The target is a type II toxin-antitoxin system VapC family toxin from Chitinophagaceae.

Target sequence: MVNRYLLDTNIIIARFDESLPEKGKNFLDKIGSELSVITRIELLGWGSLTVETYIRMTDFVNDSIVYLLTESITRKAIDLRQTFKRLKTPDAIIAATAIEHGLALVTRNLDDFKQIPGLTIIKPFDLN

Starting nanobody, numbered sequentially along the chain: EVQLVESGGGLVQAGGSLRLSCVASGIDISDYYMAWYRQPPGNERDWVATIYDDRTGYADSVKGRFTVSRDNAKNTLYLQMNSLEPEDTATYYCWDFTRDIWGQGTLVTVSS

All structures and outcomes here are computed, not measured, with each effect judged by comparing how a model scores the predicted interfaces.

## Design 1: T98P

Thr98, in the binder's CDR3 loop, rests against the target's Trp46, Ser48 and Leu49, and its backbone hydrogen-bonds to that of Thr50. With proline in its place, the design scores level with the starting sequence, which remains the working design.

Pro98 keeps these contacts, so the site appears to accept a compact ring. Nearby, binder Tyr32 stops packing against target Trp46 and Ser48, while binder Asp31 picks up Trp46.

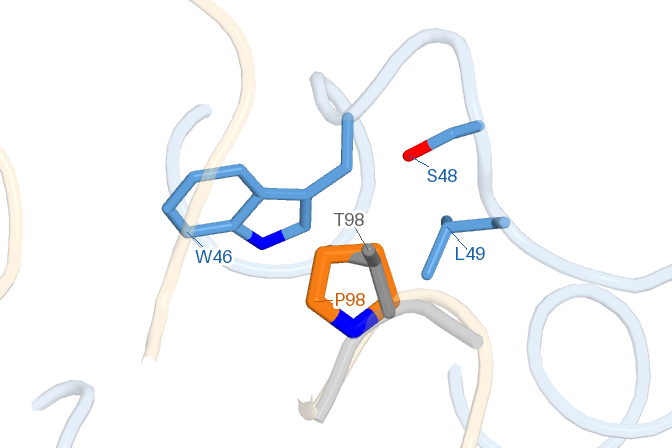
T98P, with the old side chain in gray, the new one in orange and target Trp46, Ser48 and Leu49 in blue. These views use one predicted model apiece and draw its polar contacts as dashes; the description keeps to bonds found in a majority of the models.

## Design 2: T98L

The same threonine, lying along the target's Trp46 to Thr50 loop, now becomes leucine. This design scores far below the working design and is dropped.

The model cannot place the nanobody reliably, leaving no new contacts to read. Leucine reaches farther than threonine or proline and may be too bulky where the backbones run so close.

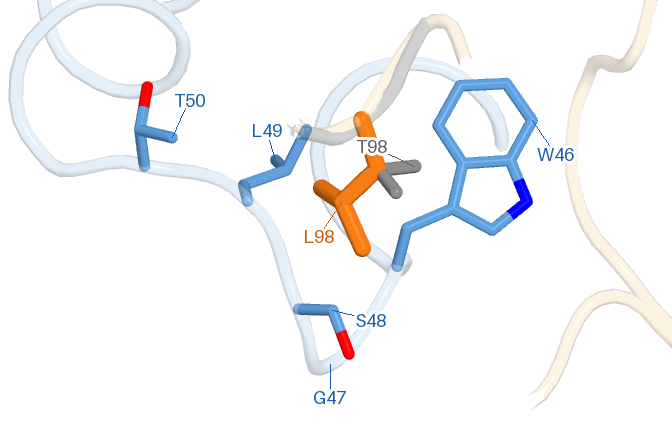
T98L laid onto the earlier design's pose, beside target residues Trp46 through Thr50.

## Design 3: Y58W

Tyr58 in CDR2 only grazes the target's Asn109. Enlarging it to tryptophan leaves the score about where it was, and the working design keeps tyrosine.

Trp58 leans on target Asp111, and the binder's framework Trp47 gains contact with target Phe125. Extra contact at this edge seems to add little.

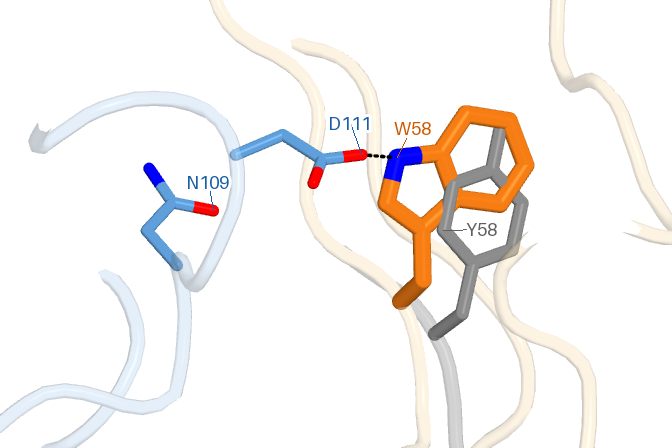
Y58W with target Asn109 and Asp111.

## Design 4: R55L/R99H

Arg55 in CDR2 forms salt bridges with the target's Glu42 and Asp91, while Arg99 in CDR3 lies against target Ser48. They become leucine and histidine, respectively. By the model, the result is much less likely to bind, and both arginines stay.

No dependable pose emerges. Leucine cannot pair with acidic side chains, which makes position 55 the natural suspect, but this design does not separate the mutations.

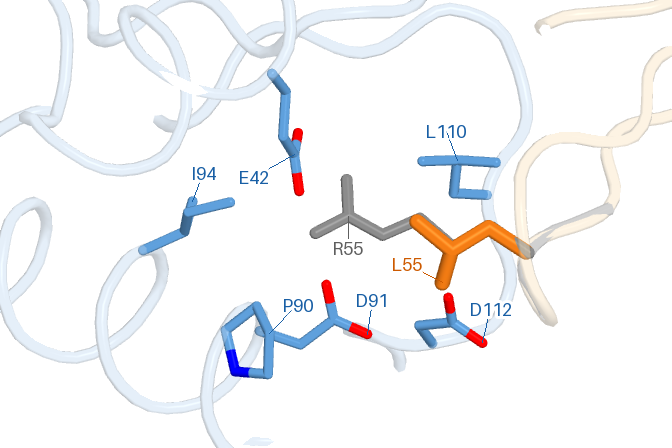
R55L laid onto the earlier design's pose, near target Glu42, Pro90, Asp91 and Asp112.

## Design 5: D54Y

Tyrosine replaces CDR2's Asp54, which touches the target's Lys88. The design scores above the working design and takes its place.

Tyr54 keeps the Lys88 contact, extends across target Pro90 and Asp91, and hydrogen-bonds to Asp91. Binder Trp47 also meets target Phe125. The ring probably helps by covering surface that a short aspartate cannot reach, and removing a negative charge near Asp91 may contribute.

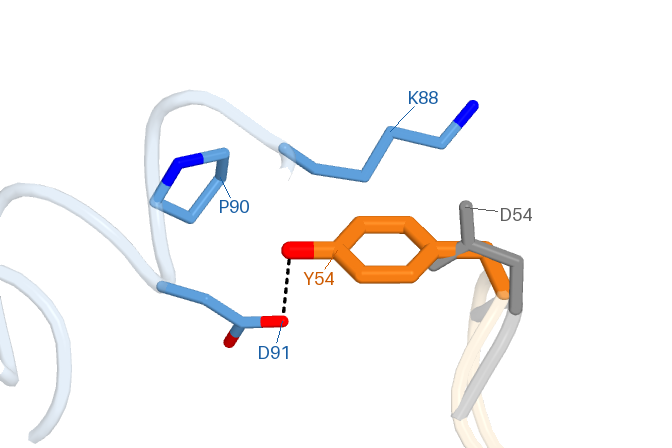
D54Y with target Lys88, Pro90 and Asp91.

## Design 6: Y54R

The new Tyr54, spread over target Lys88, Pro90 and Asp91, is exchanged for arginine. The score falls far below that of the working design, so tyrosine stays.

Arg54 loses the packing and the hydrogen bond, and brings a positive charge close to Lys88. Binder Tyr52 also stops packing against target Asn10. Repulsion on top of lost contact is the likely cause.

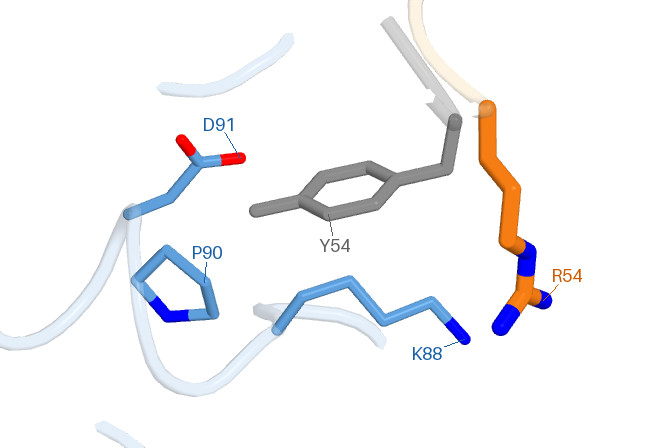
Y54R beside target Lys88, Pro90 and Asp91.

## Design 7: R99H

Binder Arg99, which touches target Ser48, becomes histidine, this time alone. The model finds the design about as likely to bind as before, and the mutation is not kept.

His99 still touches Ser48. Binder Thr98 trades target Trp46 for Ser48, and binder Tyr54 slips off target Pro90. The tolerance for histidine suggests that R55L was the damaging part of design 4.

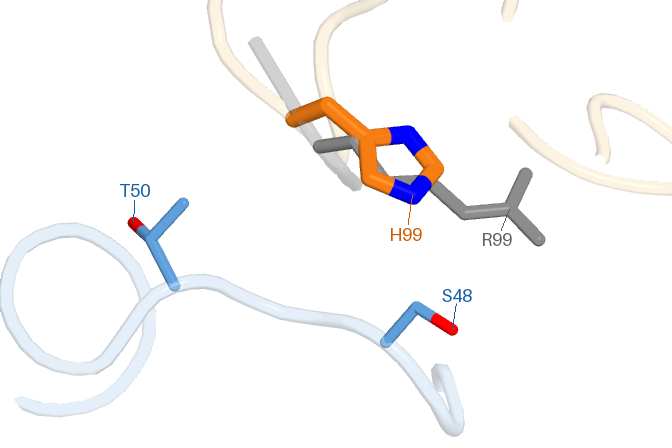
R99H with target Ser48 and Thr50.

## Design 8: Y52P/R55M

In CDR2, proline replaces Tyr52, which sits against target Thr9 and Asn10, and methionine replaces Arg55, the partner of target Glu42 and Asp91. Together they score far below the working design and are discarded.

The prediction settles on no clear binding mode. Methionine is long like arginine but uncharged, while proline removes an aromatic ring and may distort the backbone. Either could be responsible.

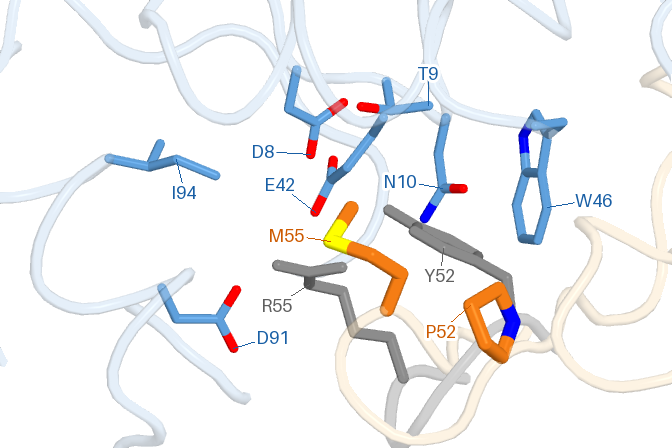
Y52P/R55M among target residues including Thr9, Asn10, Glu42 and Asp91.

## Design 9: D31H/R55S

Asp31 in CDR1, which just brushes target Trp46, becomes histidine, and binder Arg55, paired with target Glu42 and Asp91, becomes serine. Predicted binding is far less likely, and neither mutation is carried forward.

The pose is too uncertain to interpret. Serine is short and neutral, so lost salt bridges are a plausible explanation, although an effect of His31 cannot be excluded.

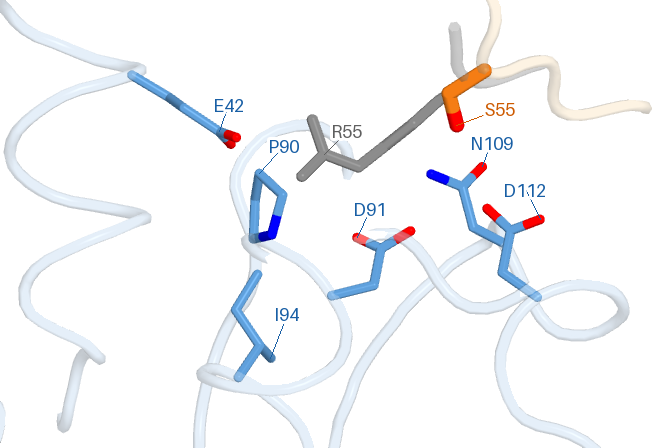
R55S laid onto the earlier design's pose, near target Glu42, Asp91, Asn109 and Asp112.

## Design 10: Y33N/R99S

Tyr33 in CDR1 nestles against the target's Asn10, Ile13 and Trp46, and binder Arg99 touches target Ser48. Shortening them to asparagine and serine gives a design that scores far below the working design, which stands.

The model finds no convincing placement. Asparagine probably cannot span the gap between the target's Ile13 helix and Trp46 loop as a tyrosine ring does, but Ser99 may share the blame.

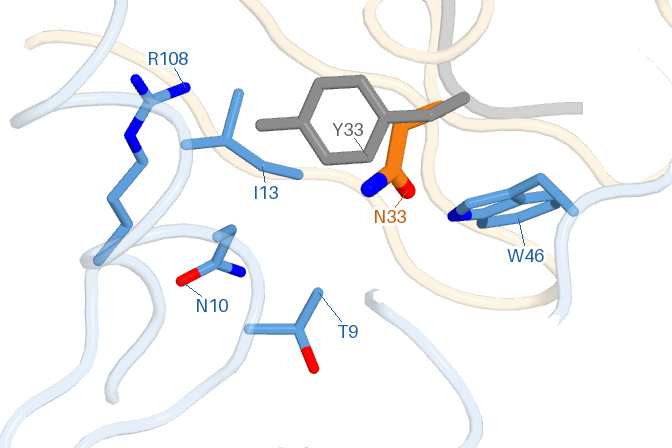
Y33N with target Thr9, Asn10, Ile13, Trp46 and Arg108.

## Design 11: R55G

Glycine at binder position 55 removes the side chain that pairs with target Glu42 and Asp91. This mutation alone makes the nanobody much less likely to bind, by the model, and is rejected.

Again there is no trustworthy pose. Glycine may loosen the loop, but the simplest reading across leucine, methionine, serine and glycine is that this acidic patch needs a positive partner.

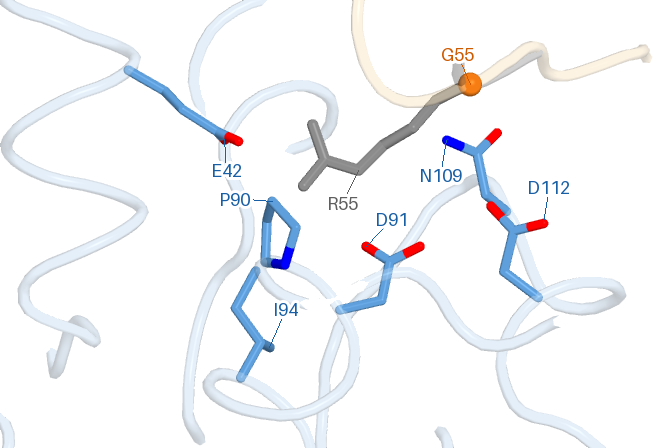
R55G near target Glu42, Pro90, Asp91 and Ile94.

## Design 12: T98P with Tyr54

Proline returns to binder position 98, now in the working design that carries D54Y. Here Thr98 contacts target Trp46 and Leu49 and shares a backbone hydrogen bond with Thr50. The design scores above the working design, and Pro98 is adopted.

Proline keeps Trp46 and the backbone bond but adds no contact, so the contacts do not explain the gain. Its ring may hold CDR3 in a useful shape. Since the same mutation made no real difference in design 1, its value seems to depend on the surrounding sequence.

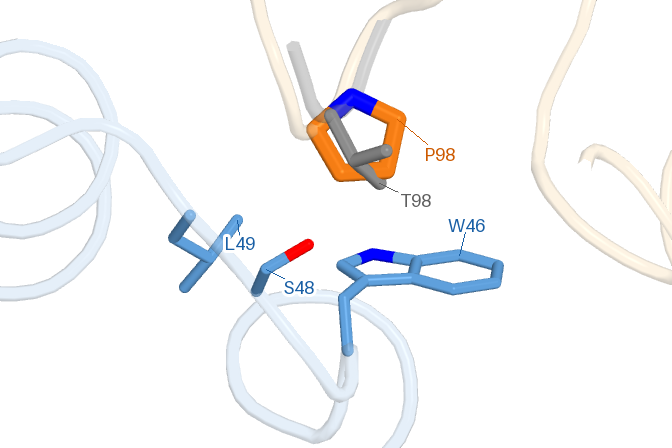
T98P beside target Trp46, Ser48 and Leu49.

## Design 13: G57T/R99H

Gly57 in CDR2, which has no consistent contact with the target, becomes threonine, and binder Arg99, against target Ser48, becomes histidine. By the model, this pair is more likely to bind, and both mutations join the working design.

Thr57 only skims target Arg108 and Asn109. His99 hydrogen-bonds to target Ser48 and lies along Ser48, Leu49 and Thr50, while the backbone of binder Pro98 gains a hydrogen bond to target Thr53. R99H was neutral in design 7, so histidine may fit better beside proline, or Thr57 may steady CDR2. Neither mutation can be credited alone.

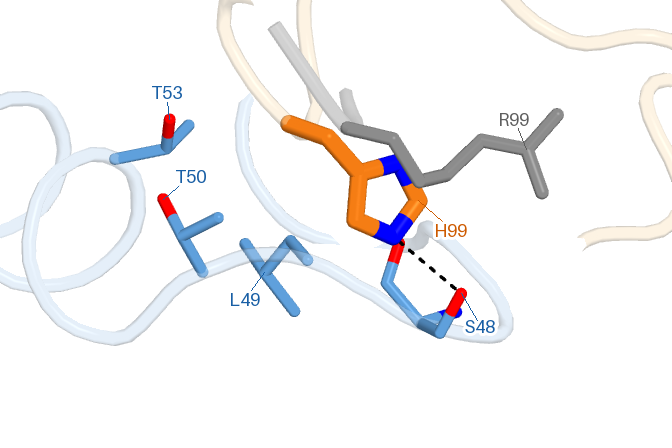
R99H with target Ser48, Leu49, Thr50 and Thr53.

## Design 14: Y32K/P98S

Tyr32 in CDR1 rests on target Trp46 and hydrogen-bonds to Ser48 and the backbone of Gly47 and Ser48. Binder Pro98 now touches target Trp46 and Leu49, its backbone bonding to Thr50 and Thr53. With lysine and serine in their places, the design scores below the working design and is set aside.

Lys32 hardly reaches the target loop. Ser98 keeps Leu49 and Thr50 but loses Trp46 and Thr53, and binder His99 loses its Ser48 hydrogen bond and Leu49 contact. Binder Tyr52 and Phe97 pick up Trp46 and Leu49, respectively, apparently too little to offset the looser fit of the double mutant.

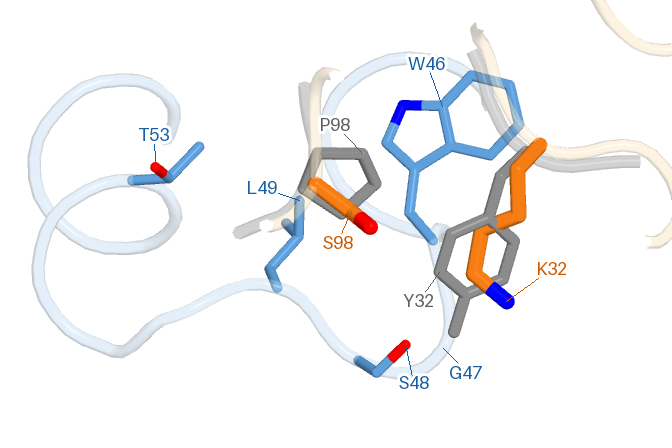
Y32K/P98S with target Trp46 through Leu49 and Thr53.

## Design 15: Y32N

Asparagine alone replaces binder Tyr32, which engages target Trp46, Gly47 and Ser48. The score is essentially unchanged, and the working design retains tyrosine.

Asn32 makes only glancing contact with Trp46 and Ser48. Binder Pro98 loses its bond to target Thr53, and binder His99 its bond to target Ser48 and contact with Leu49. These losses would suggest a drop, so the interactions may matter less than they appear to. That hints that design 14 suffered from Ser98, or from lysine in particular.

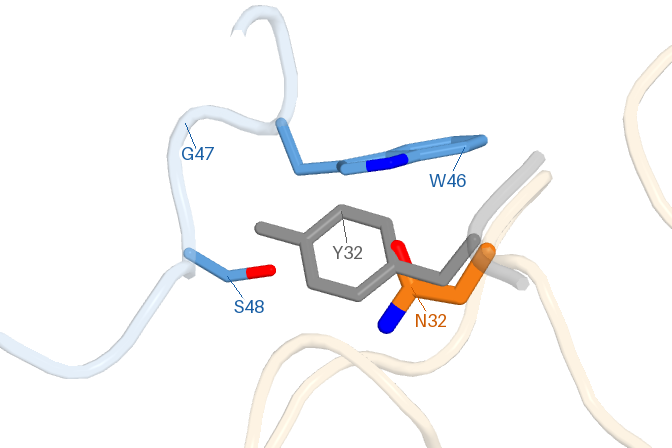
Y32N beside target Trp46, Gly47 and Ser48.

## Design 16: R55H

Histidine takes over from binder Arg55, opposite its salt-bridge partners, target Glu42 and Asp91. The model rates binding as far less likely, so arginine remains.

His55 hydrogen-bonds to target Asp91, Asn109 and Asp112, but the salt bridges are gone. Histidine is shorter and mostly uncharged at neutral pH, which suggests that hydrogen bonds cannot substitute for arginine's reach and charge here.

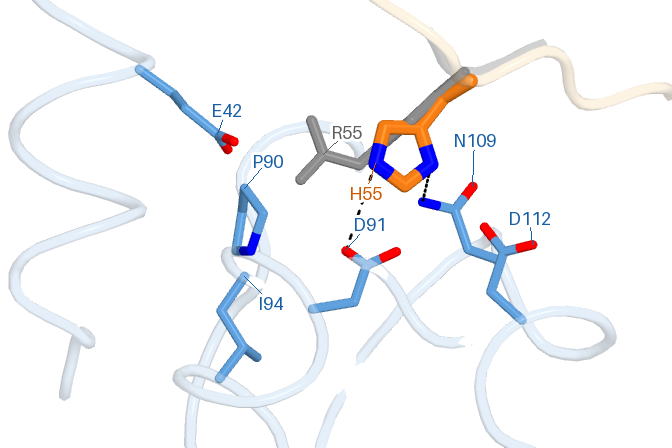
R55H near target Glu42, Asp91, Asn109 and Asp112.

## Design 17: Y32L/Y52L

Leucine replaces both binder Tyr32, on the target's Trp46 to Ser48 stretch, and binder Tyr52, which touches target Thr9 and Asn10 and hydrogen-bonds to the latter. This design scores far below the working design and is not kept.

Both leucines settle against Trp46, and the tyrosines' hydrogen bonds disappear. Binder Tyr54 also loses its hold on target Asp91. Because position 32 tolerated asparagine, Y52L is the likelier cause, though it is not tested alone.

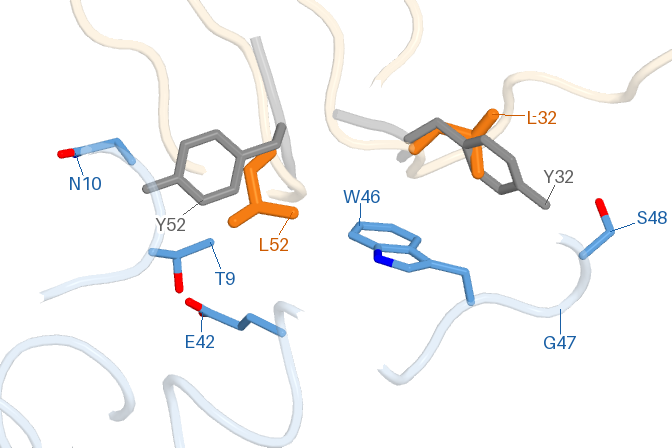
Y32L/Y52L among target residues including Thr9, Asn10, Trp46 and Ser48.

## What this target wants

The best design overall is design 13, carrying D54Y/G57T/T98P/R99H. It scores far above the starting nanobody, and the model has moderate confidence in its interface.

Final sequence: EVQLVESGGGLVQAGGSLRLSCVASGIDISDYYMAWYRQPPGNERDWVATIYDYRTTYADSVKGRFTVSRDNAKNTLYLQMNSLEPEDTATYYCWDFPHDIWGQGTLVTVSS

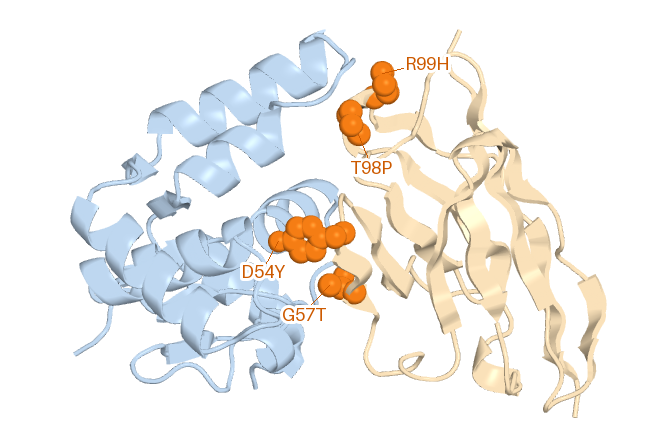
The final complex, with the target in pale blue, the binder in pale orange and the side chains that differ from the start as orange spheres.

Above all, the predictions favor arginine at binder position 55, paired with target Glu42 and Asp91. Every design that replaces it scores far lower. Next door at 54, they favor tyrosine over target Lys88, Pro90 and Asp91. Aspartate does less well there and arginine far less well, so neighboring positions can have very different charge preferences.

The binder's Tyr33 and Tyr52, gathered around target Asn10, also look worth keeping, although that evidence comes from double mutants. Binder Trp95 and Phe97 cover target Ile13 and its surroundings with aromatic rings, but their importance is untested.

Along the target's Trp46 to Thr50 loop, the model prefers a compact residue at binder position 98 that preserves the backbone hydrogen bond, with proline ahead once Tyr54 is present. His99 is favored in combination with Thr57 and Pro98. Binder positions 32 and 58 have some latitude, accepting asparagine and tryptophan, respectively, without gain.

The changes to avoid, by these predictions, are replacing the binder's Arg55, putting a positive charge at 54, placing a bulky leucine at 98 and, less certainly, removing the aromatic rings at 33 and 52.